Fitting a helical minibinder to a HEPN domain

The site on this HEPN domain-containing protein from Bacteroidota mixes greasy helical side chains with lysine, arginine and a loop rich in acids. A binder has to cover the nonpolar surface without stranding the charges around it. The structures and binding effects described here all come from computation rather than experiment.

The target sequence is: MKKQNIRYRLKRARETYEDAVFLFERGSLNSSMNRLYYSAFYATIALLLDKNIEVKSHAGVKQKLGEEFVVTGKISKDIAKTFNILFDLRHHGDYDDLFDFEQEIVERLLIPTREYIDKIEEIISE

The starting binder, 86 residues long, is: SITEEMMEELASGGDWLAQIIVVLIRRLARMIENHEDRDTIRRFFRLILRQVKHVDDEQARSFREALRELFEEHGQDDLIEILDRN

The two are predicted to dock like this:
Amino acid sequence: MKKQNIRYRLKRARETYEDAVFLFERGSLNSSMNRLYYSAFYATIALLLDKNIEVKSHAGVKQKLGEEFVVTGKISKDIAKTFNILFDLRHHGDYDDLFDFEQEIVERLLIPTREYIDKIEEIISE
Amino acid sequence: SITEEMMEELASGGDWLAQIIVVLIRRLARMIENHEDRDTIRRFFRLILRQVKHVDDEQARSFREALRELFEEHGQDDLIEILDRN
């Protein structure tokens, strides 16, 4: 039950990432950014579930990632940078109507976001 | 310009996050030049500062210097005050 739930969330994370790539390639940059954030978010939720850490909000997910994995050294600061910038850029939603994300910003986040998801999956498989 | 030279140096010497911060700073410069809403400019500047916290100390000092030069060039005294307090 728990293992199936974790695998489902990781699958969701991967699918969401693929959606982000598709949207990027079509020039839907704000939508792509949204999907990049949620792909990392779903992966992080799977990690927290794997470690029996309960969270109730997006800010709670970020806080628990920092407290339980980054401060403890289980995830490097370099890996955590990816979630932090995605969280800030998506959370700064006031800019969706006033500021379109530049192609270069979204493009530069594609590989780090995939690497983030890969690292999360690696930790869960340990 | 001096600011552009600083931006190019930071982009060439940094990782993907440093390169994103450079893009964000260039956007902030355009927002200032276009006289966009002051609350929007301040919120965007604070977003940049949050990202600067995640680069190493040497890069962070260089980004803060680049931001100060940008703000001085454009007479942005309120943004300089925010920079100095954060």

The binder meets the target through its second and third helices. Every binder residue I mention is numbered below 60, and every target residue above 60.

We begin with L17F+V23I+E36R+L47A. Binder Leu17 rests on target Lys81, Val23 on Glu102, Glu104 and Ile105, and Leu47 on Asp88, Leu89 and His92; Glu36 has no steady partner. In a word, the prediction is neutral, so the starting design stays the running best. Phe17 adds Ile85, Ile23 trades Glu102 for Arg108, and Arg36 pairs with Asp96, while Ala47 only grazes Asp88. Gains and losses may simply cancel.

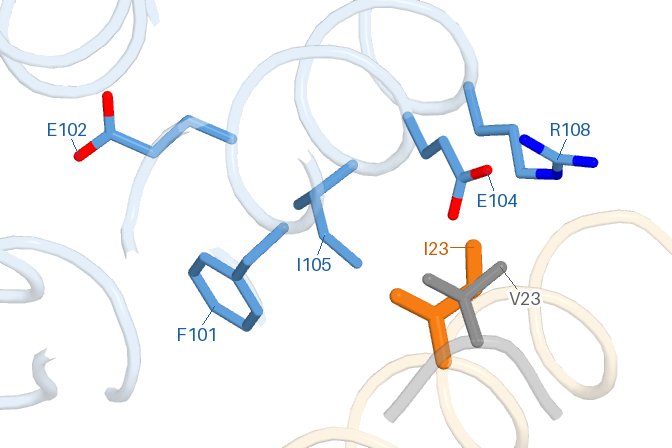
V23I beside target Glu104, Ile105 and Arg108, with the old side chain gray, the new one orange and target residues blue. Throughout, dashed lines are the polar contacts of just the one model drawn; the text goes by what most predictions agree on, which may be fewer bonds.

In V23N+R27A+F44M+Q51K, Val23 is edited along with Arg27, which lies on target Phe99, hydrogen-bonds to the Asp100 backbone and forms a salt bridge with Glu102. Phe44 brushes His92, and Gln51 touches Ile85 and hydrogen-bonds to Asp88. The variant is predicted to perform far worse than the running best. It has no reliable docked position to inspect, though alanine clearly cannot do any of arginine's three jobs.

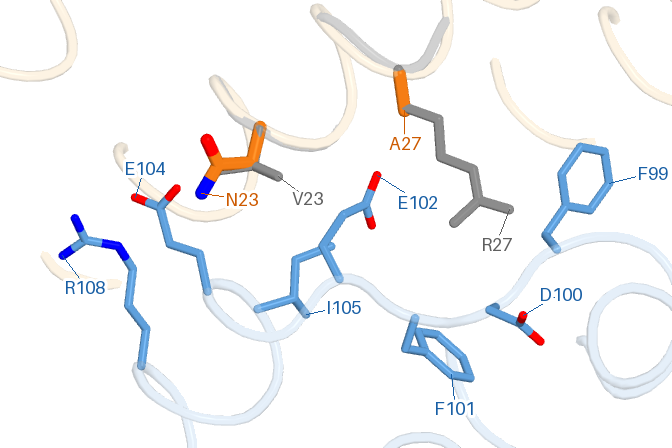
R27A and V23N laid onto the earlier pose, near target Phe99, Asp100, Glu102 and Ile105.

D15E+Q19N+R43Y+R50M alters binder Asp15 and Arg50, which form salt bridges with Lys81 and Asp88 respectively, Gln19, which hydrogen-bonds to Arg108, and Arg43, which skims His92 and Tyr95. The computed outcome is a large loss of binding. Tyr43 gains a hydrogen bond to His92, but both salt bridges and the Arg108 hydrogen bond disappear, as does Arg27's pairing with Glu102. One new bond probably cannot repay so many.

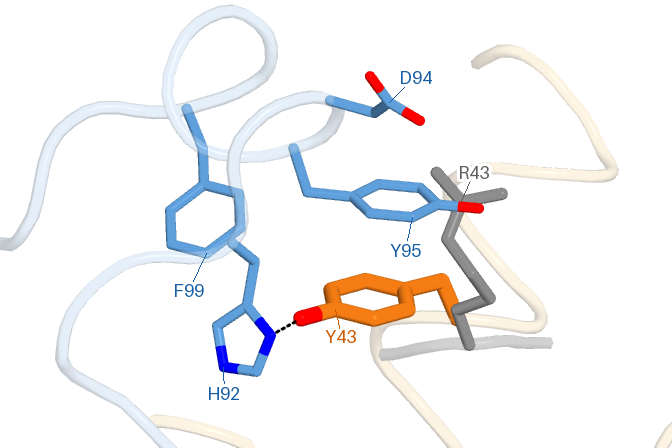
R43Y near target His92, Tyr95 and Phe99.

L17M+H54Y changes two residues that lean on target Lys81, with His54 also touching Asn84. The model says this variant probably binds better, and it becomes the running best. Tyr54 keeps both partners, Met17 reaches Ile85, and Phe44 settles against His92. Flexible methionine may cover the nonpolar Ile85 more easily, although I cannot separate the two edits.

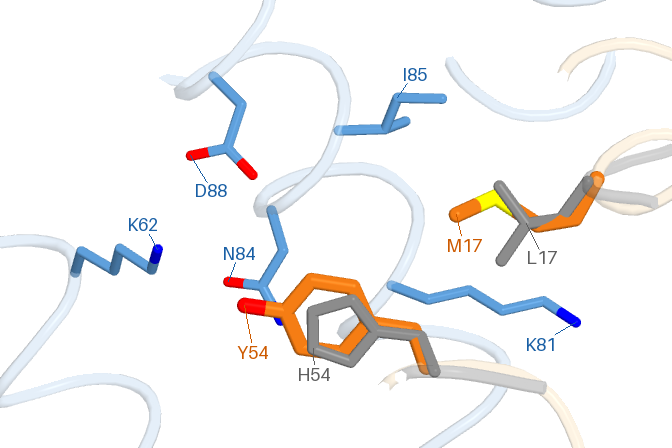
H54Y and L17M around target Lys81, Asn84 and Ile85.

In I2E+M31Y+F44L+Y54Q, binder Ile2 and Met31 start without steady contacts, Phe44 sits on His92 and Phe99, and Tyr54 on Lys81 and Asn84. My one-word summary of the prediction is better, and these edits are carried forward. Gln54 retains its neighbours and adds a hydrogen bond to Asn84, a natural match between amides and a plausible source of the gain. Leu44 keeps Phe99, Tyr31 just reaches it, and Glu2 stays off the target.

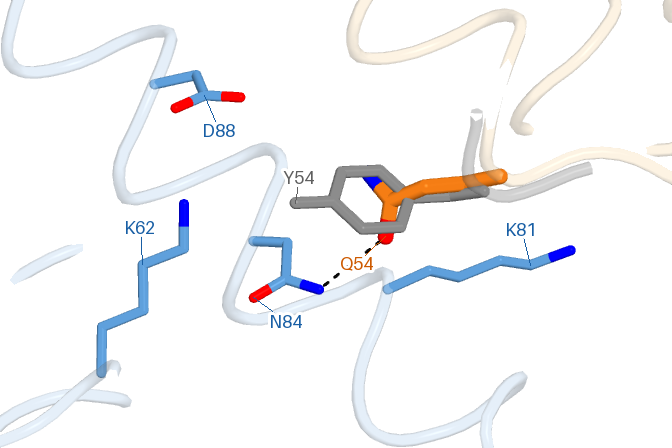
Y54Q beside target Lys81, Asn84 and Asp88.

V23D+Q51L replaces the valine lying against Glu102, Glu104 and Ile105, and the glutamine bonded to Asp88. In the model it performs worse than the running best. Asp23 finds a salt bridge with Arg108, but Leu51 cannot hydrogen-bond to Asp88, and Ile20 comes off Ile85. An acid so near two target glutamates may also cost more than its bridge earns.

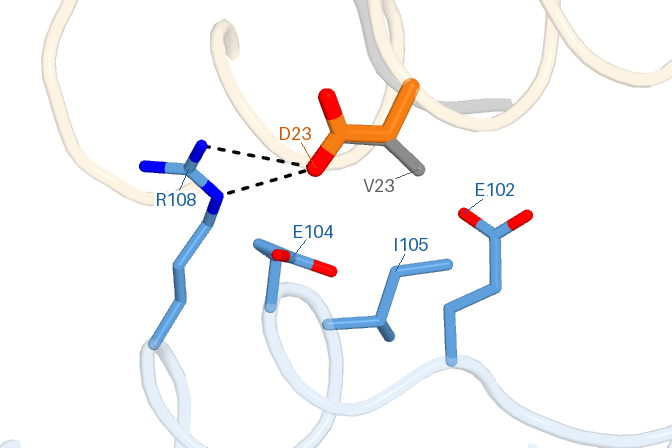
V23D among target Glu102, Glu104, Ile105 and Arg108.

E9R+M17L+R27S+Q54L takes in Glu9, away from the target, Met17 on Lys81 and Ile85, Arg27 on the acidic loop, and Gln54 on Lys81 and Asn84. The predicted result is a steep drop in binding. Arg9 touches nothing steadily, Leu17 misses Ile85, and Leu54 swaps the Asn84 bond for a backbone hydrogen bond with Lys81. Ser27 hardly reaches Glu102, and I suspect that letting go of the loop matters most.

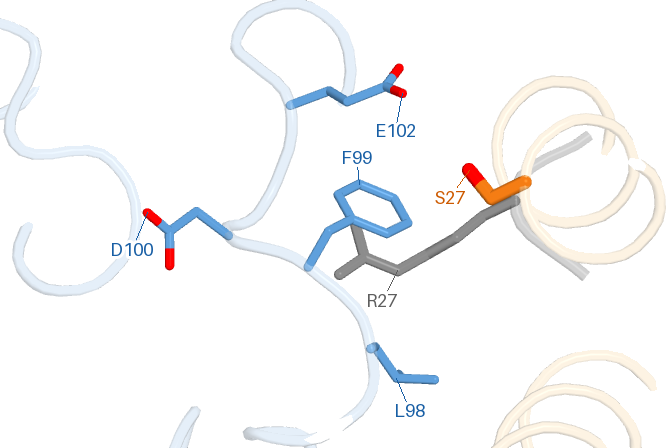
R27S facing target Phe99, Asp100 and Glu102.

I20L+Q54A edits binder Ile20, nestled among target Ile85, Ile105, Arg108 and Leu109, together with Gln54, the partner of Asn84. Relative to the running best, it is expected to bind far worse. Leu20 loses Arg108, Ala54 loses Asn84, and the salt bridges from Asp15 and Arg27 go too. Leucine branches one carbon farther out than isoleucine, which could unsettle the helix's seating, but the missing amide may contribute.

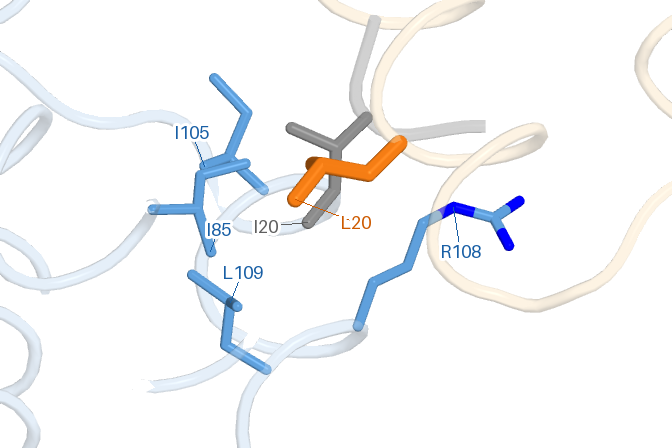
I20L against target Ile85, Ile105, Arg108 and Leu109.

D15Q+I20L+L44Y+Q51W again moves Ile20 from that cluster, and changes Asp15, paired with Lys81, Leu44 on Phe99, and Gln51 on Ile85 and Asp88. Summed up briefly, the prediction is far worse. Tyr44 hydrogen-bonds to the Leu98 backbone and Trp51 adds Leu89 while still bonding to Asp88. However, Gln15 loses Lys81, Leu20 holds only the two isoleucines, and Leu24 leaves Ile105. The bulky rings may win their contacts at the expense of the second helix's fit.

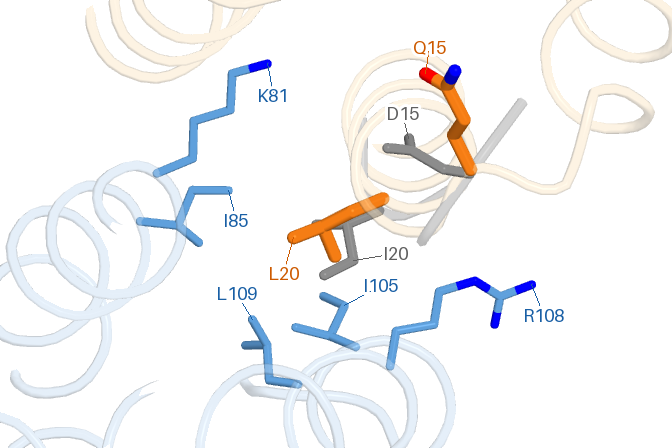
I20L and D15Q with target Lys81, Ile85, Ile105 and Leu109.

M17R+L24W replaces the methionine on Lys81 and Ile85 and the leucine on Ile105. Against the target, it is modelled to do much worse than the running best. Arg17 pairs with Asp88, and Trp24 adds Phe101 and a hydrogen bond to Glu102, but the binder shifts and Ile20 loses Arg108 and Leu109. Accommodating the larger side chains seems to pull it out of register.

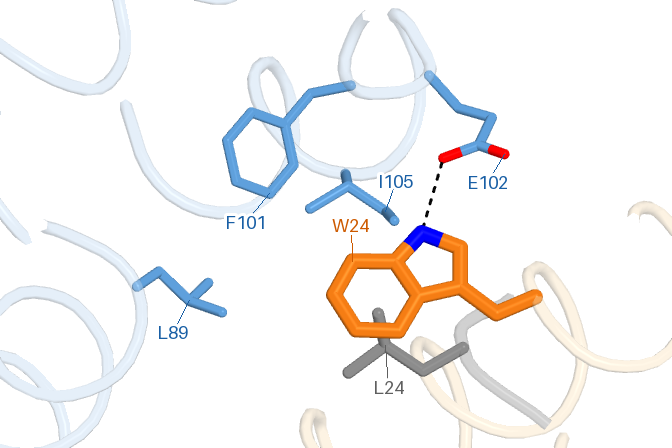
L24W near target Phe101, Glu102 and Ile105.

G13E+T40S changes binder Gly13, in the first helix, and Thr40, in the third, neither in steady contact with the target. The computed outcome is a gain in binding, making this the running best. Glu13 remains off the target and Ser40 only brushes Asp96, so the contacts do not explain it. Glutamate favors helix more than glycine does, which might steady the binder itself.

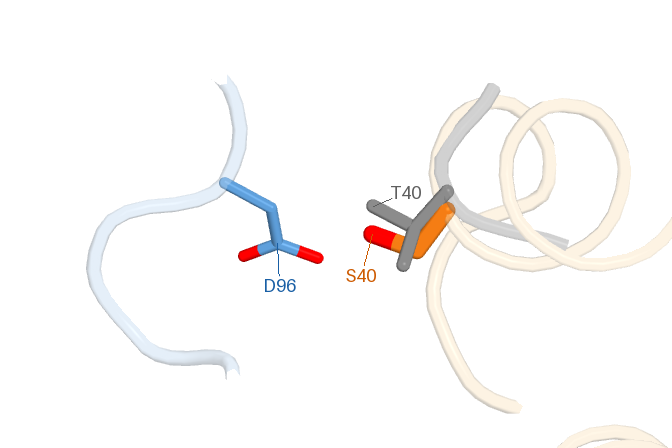
T40S near target Asp96.

R27D+R43D reverses two charges facing the acidic loop: Arg27, on Phe99, Asp100 and Glu102, and Arg43, which in the running best pairs with Asp96. The model suggests it binds far worse. Asp27 sits close to the like-charged Glu102, Asp43 scarcely meets His92, and Leu44 slips off Phe99. Exchanging attraction for repulsion is the likely cause.

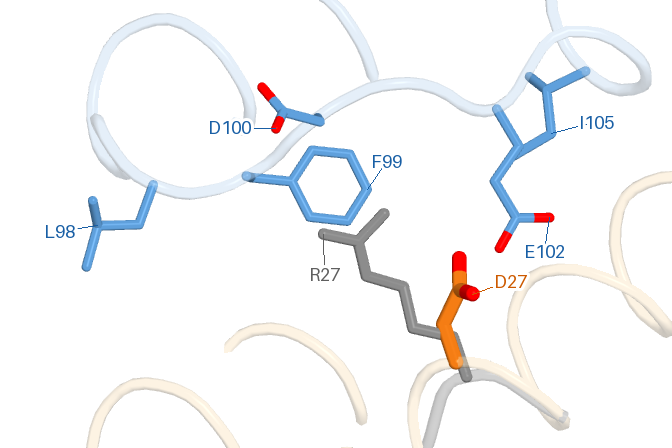
R27D facing target Phe99, Asp100 and Glu102.

I20M+Y31H alters Ile20 in its cluster and Tyr31, which lightly touches Phe99. I would sum up the predicted binding as much worse. Met20 keeps all of isoleucine's partners and His31 has none, while Leu24 loses Ile105, Leu44 loses Phe99 and Val23 loses Glu102. Touching the same residues need not mean filling the same space, though the tyrosine may also have supported its neighbours.

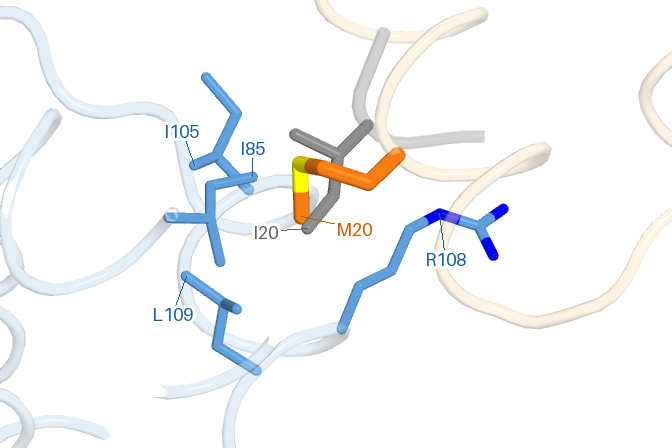
I20M among target Ile85, Ile105, Arg108 and Leu109.

R27E+L47V edits the arginine holding the acidic loop and the leucine on Asp88, Leu89 and His92. Its predicted performance falls far below the running best, and the model cannot place it with confidence. Since the variant with alanine at 47 held level, I lean toward blaming the acid brought up to Glu102.

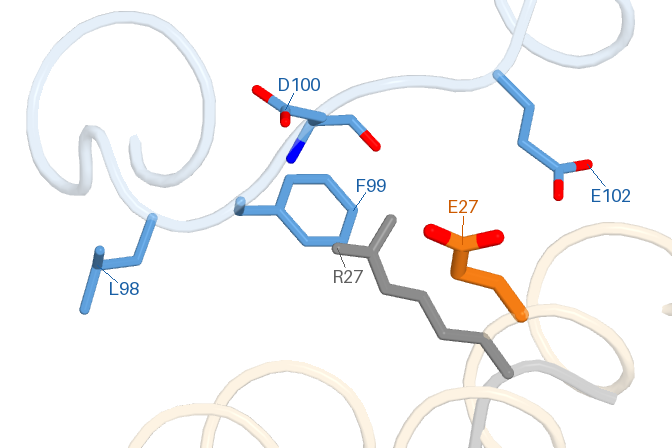
R27E near target Phe99, Asp100 and Glu102.

M17D+I20E puts acids in place of Met17 and Ile20, which share target Ile85 and touch Lys81 and Arg108 respectively. The expected outcome is a severe loss of binding, with no dependable arrangement of the complex. Despite the nearby positive charges, pressing carboxylates onto nonpolar surface probably costs too much in lost hydration.

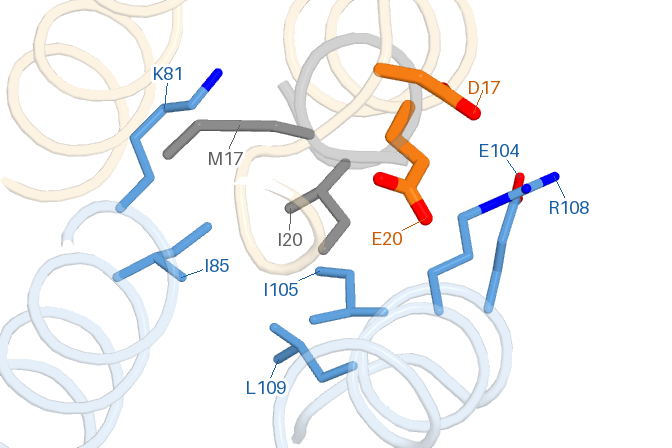
I20E and M17D laid onto the earlier pose, near target Lys81, Ile85, Arg108 and Leu109.

I20Q+R27A changes both the isoleucine in the nonpolar cluster and the arginine on the loop. By prediction, it binds far worse than the running best. Again no trustworthy docking emerges, plausibly because the second helix has given up two holds at once.

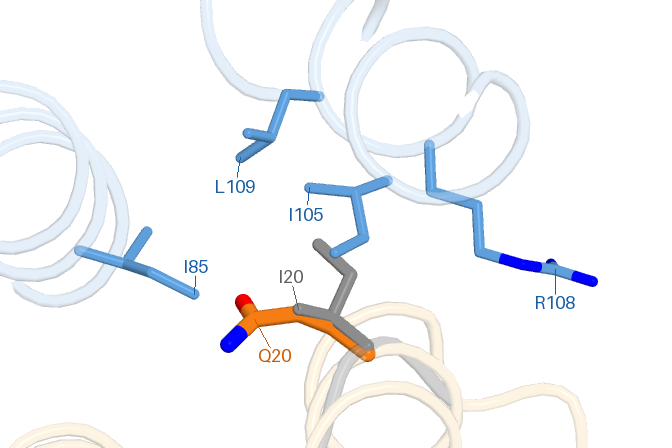
I20Q laid onto the earlier pose, near target Ile85, Ile105, Arg108 and Leu109.

D15Q+I20L+Y31N+R43E combines Ile20 in its cluster with Asp15, now only grazing Lys81, Tyr31 at the edge of Phe99, and Arg43, paired with Asp96. The verdict on modelled binding is far worse. Gln15 and Asn31 have no steady partners, Leu20 again loses Arg108, and Glu43 gives up the salt bridge. A poorer fit and an extra acid near the loop probably compound each other.

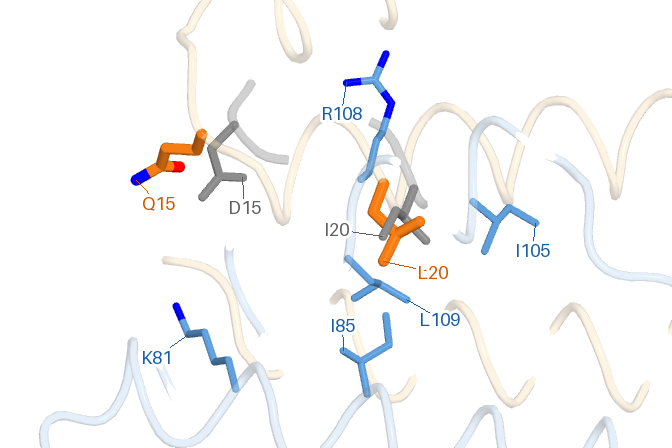
I20L and D15Q beside target Lys81, Ile85, Arg108 and Leu109.

The best design overall is the one that added G13E+T40S, carrying I2E+G13E+L17M+M31Y+T40S+F44L+H54Q relative to the start. It is predicted to bind far better than the starting design, with a confidently modelled interface.

Its sequence is: SETEEMMEELASEGDWMAQIIVVLIRRLARYIENHEDRDSIRRLFRLILRQVKQVDDEQARSFREALRELFEEHGQDDLIEILDRN

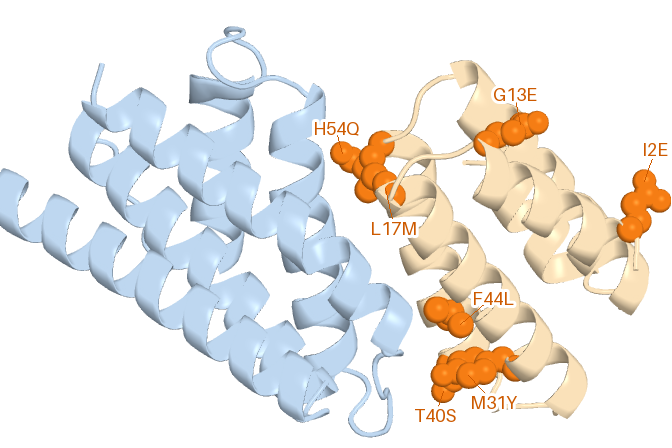
The whole final complex, with the target pale blue, the binder pale orange and side chains that differ from the start as orange spheres.

The predictions favor a nonpolar stripe on the binder's second helix, with Trp16, Met17, Ile20, Val23 and Leu24 together covering target Ile85, Ile105, Leu109 and Pro112. On the third helix, Leu44 meets Phe99 and Leu47 meets Leu89 and His92. Around that stripe they favor positive charges facing the target's acids, with Arg27 and Arg30 on Glu102, Arg43 on Asp96 and Arg50 on Asp88. Glutamines at 19, 51 and 54 supply hydrogen bonds to Arg108, Asp88 and Asn84.

Ile20 and Arg27 look most worth preserving: every variant that replaces either is predicted to bind far worse, even with leucine or methionine at 20, although each also carries other edits. The models argue against acids facing the acidic loop, charges in the nonpolar stripe, and bulk that wins local contacts while disturbing the seating of the second helix.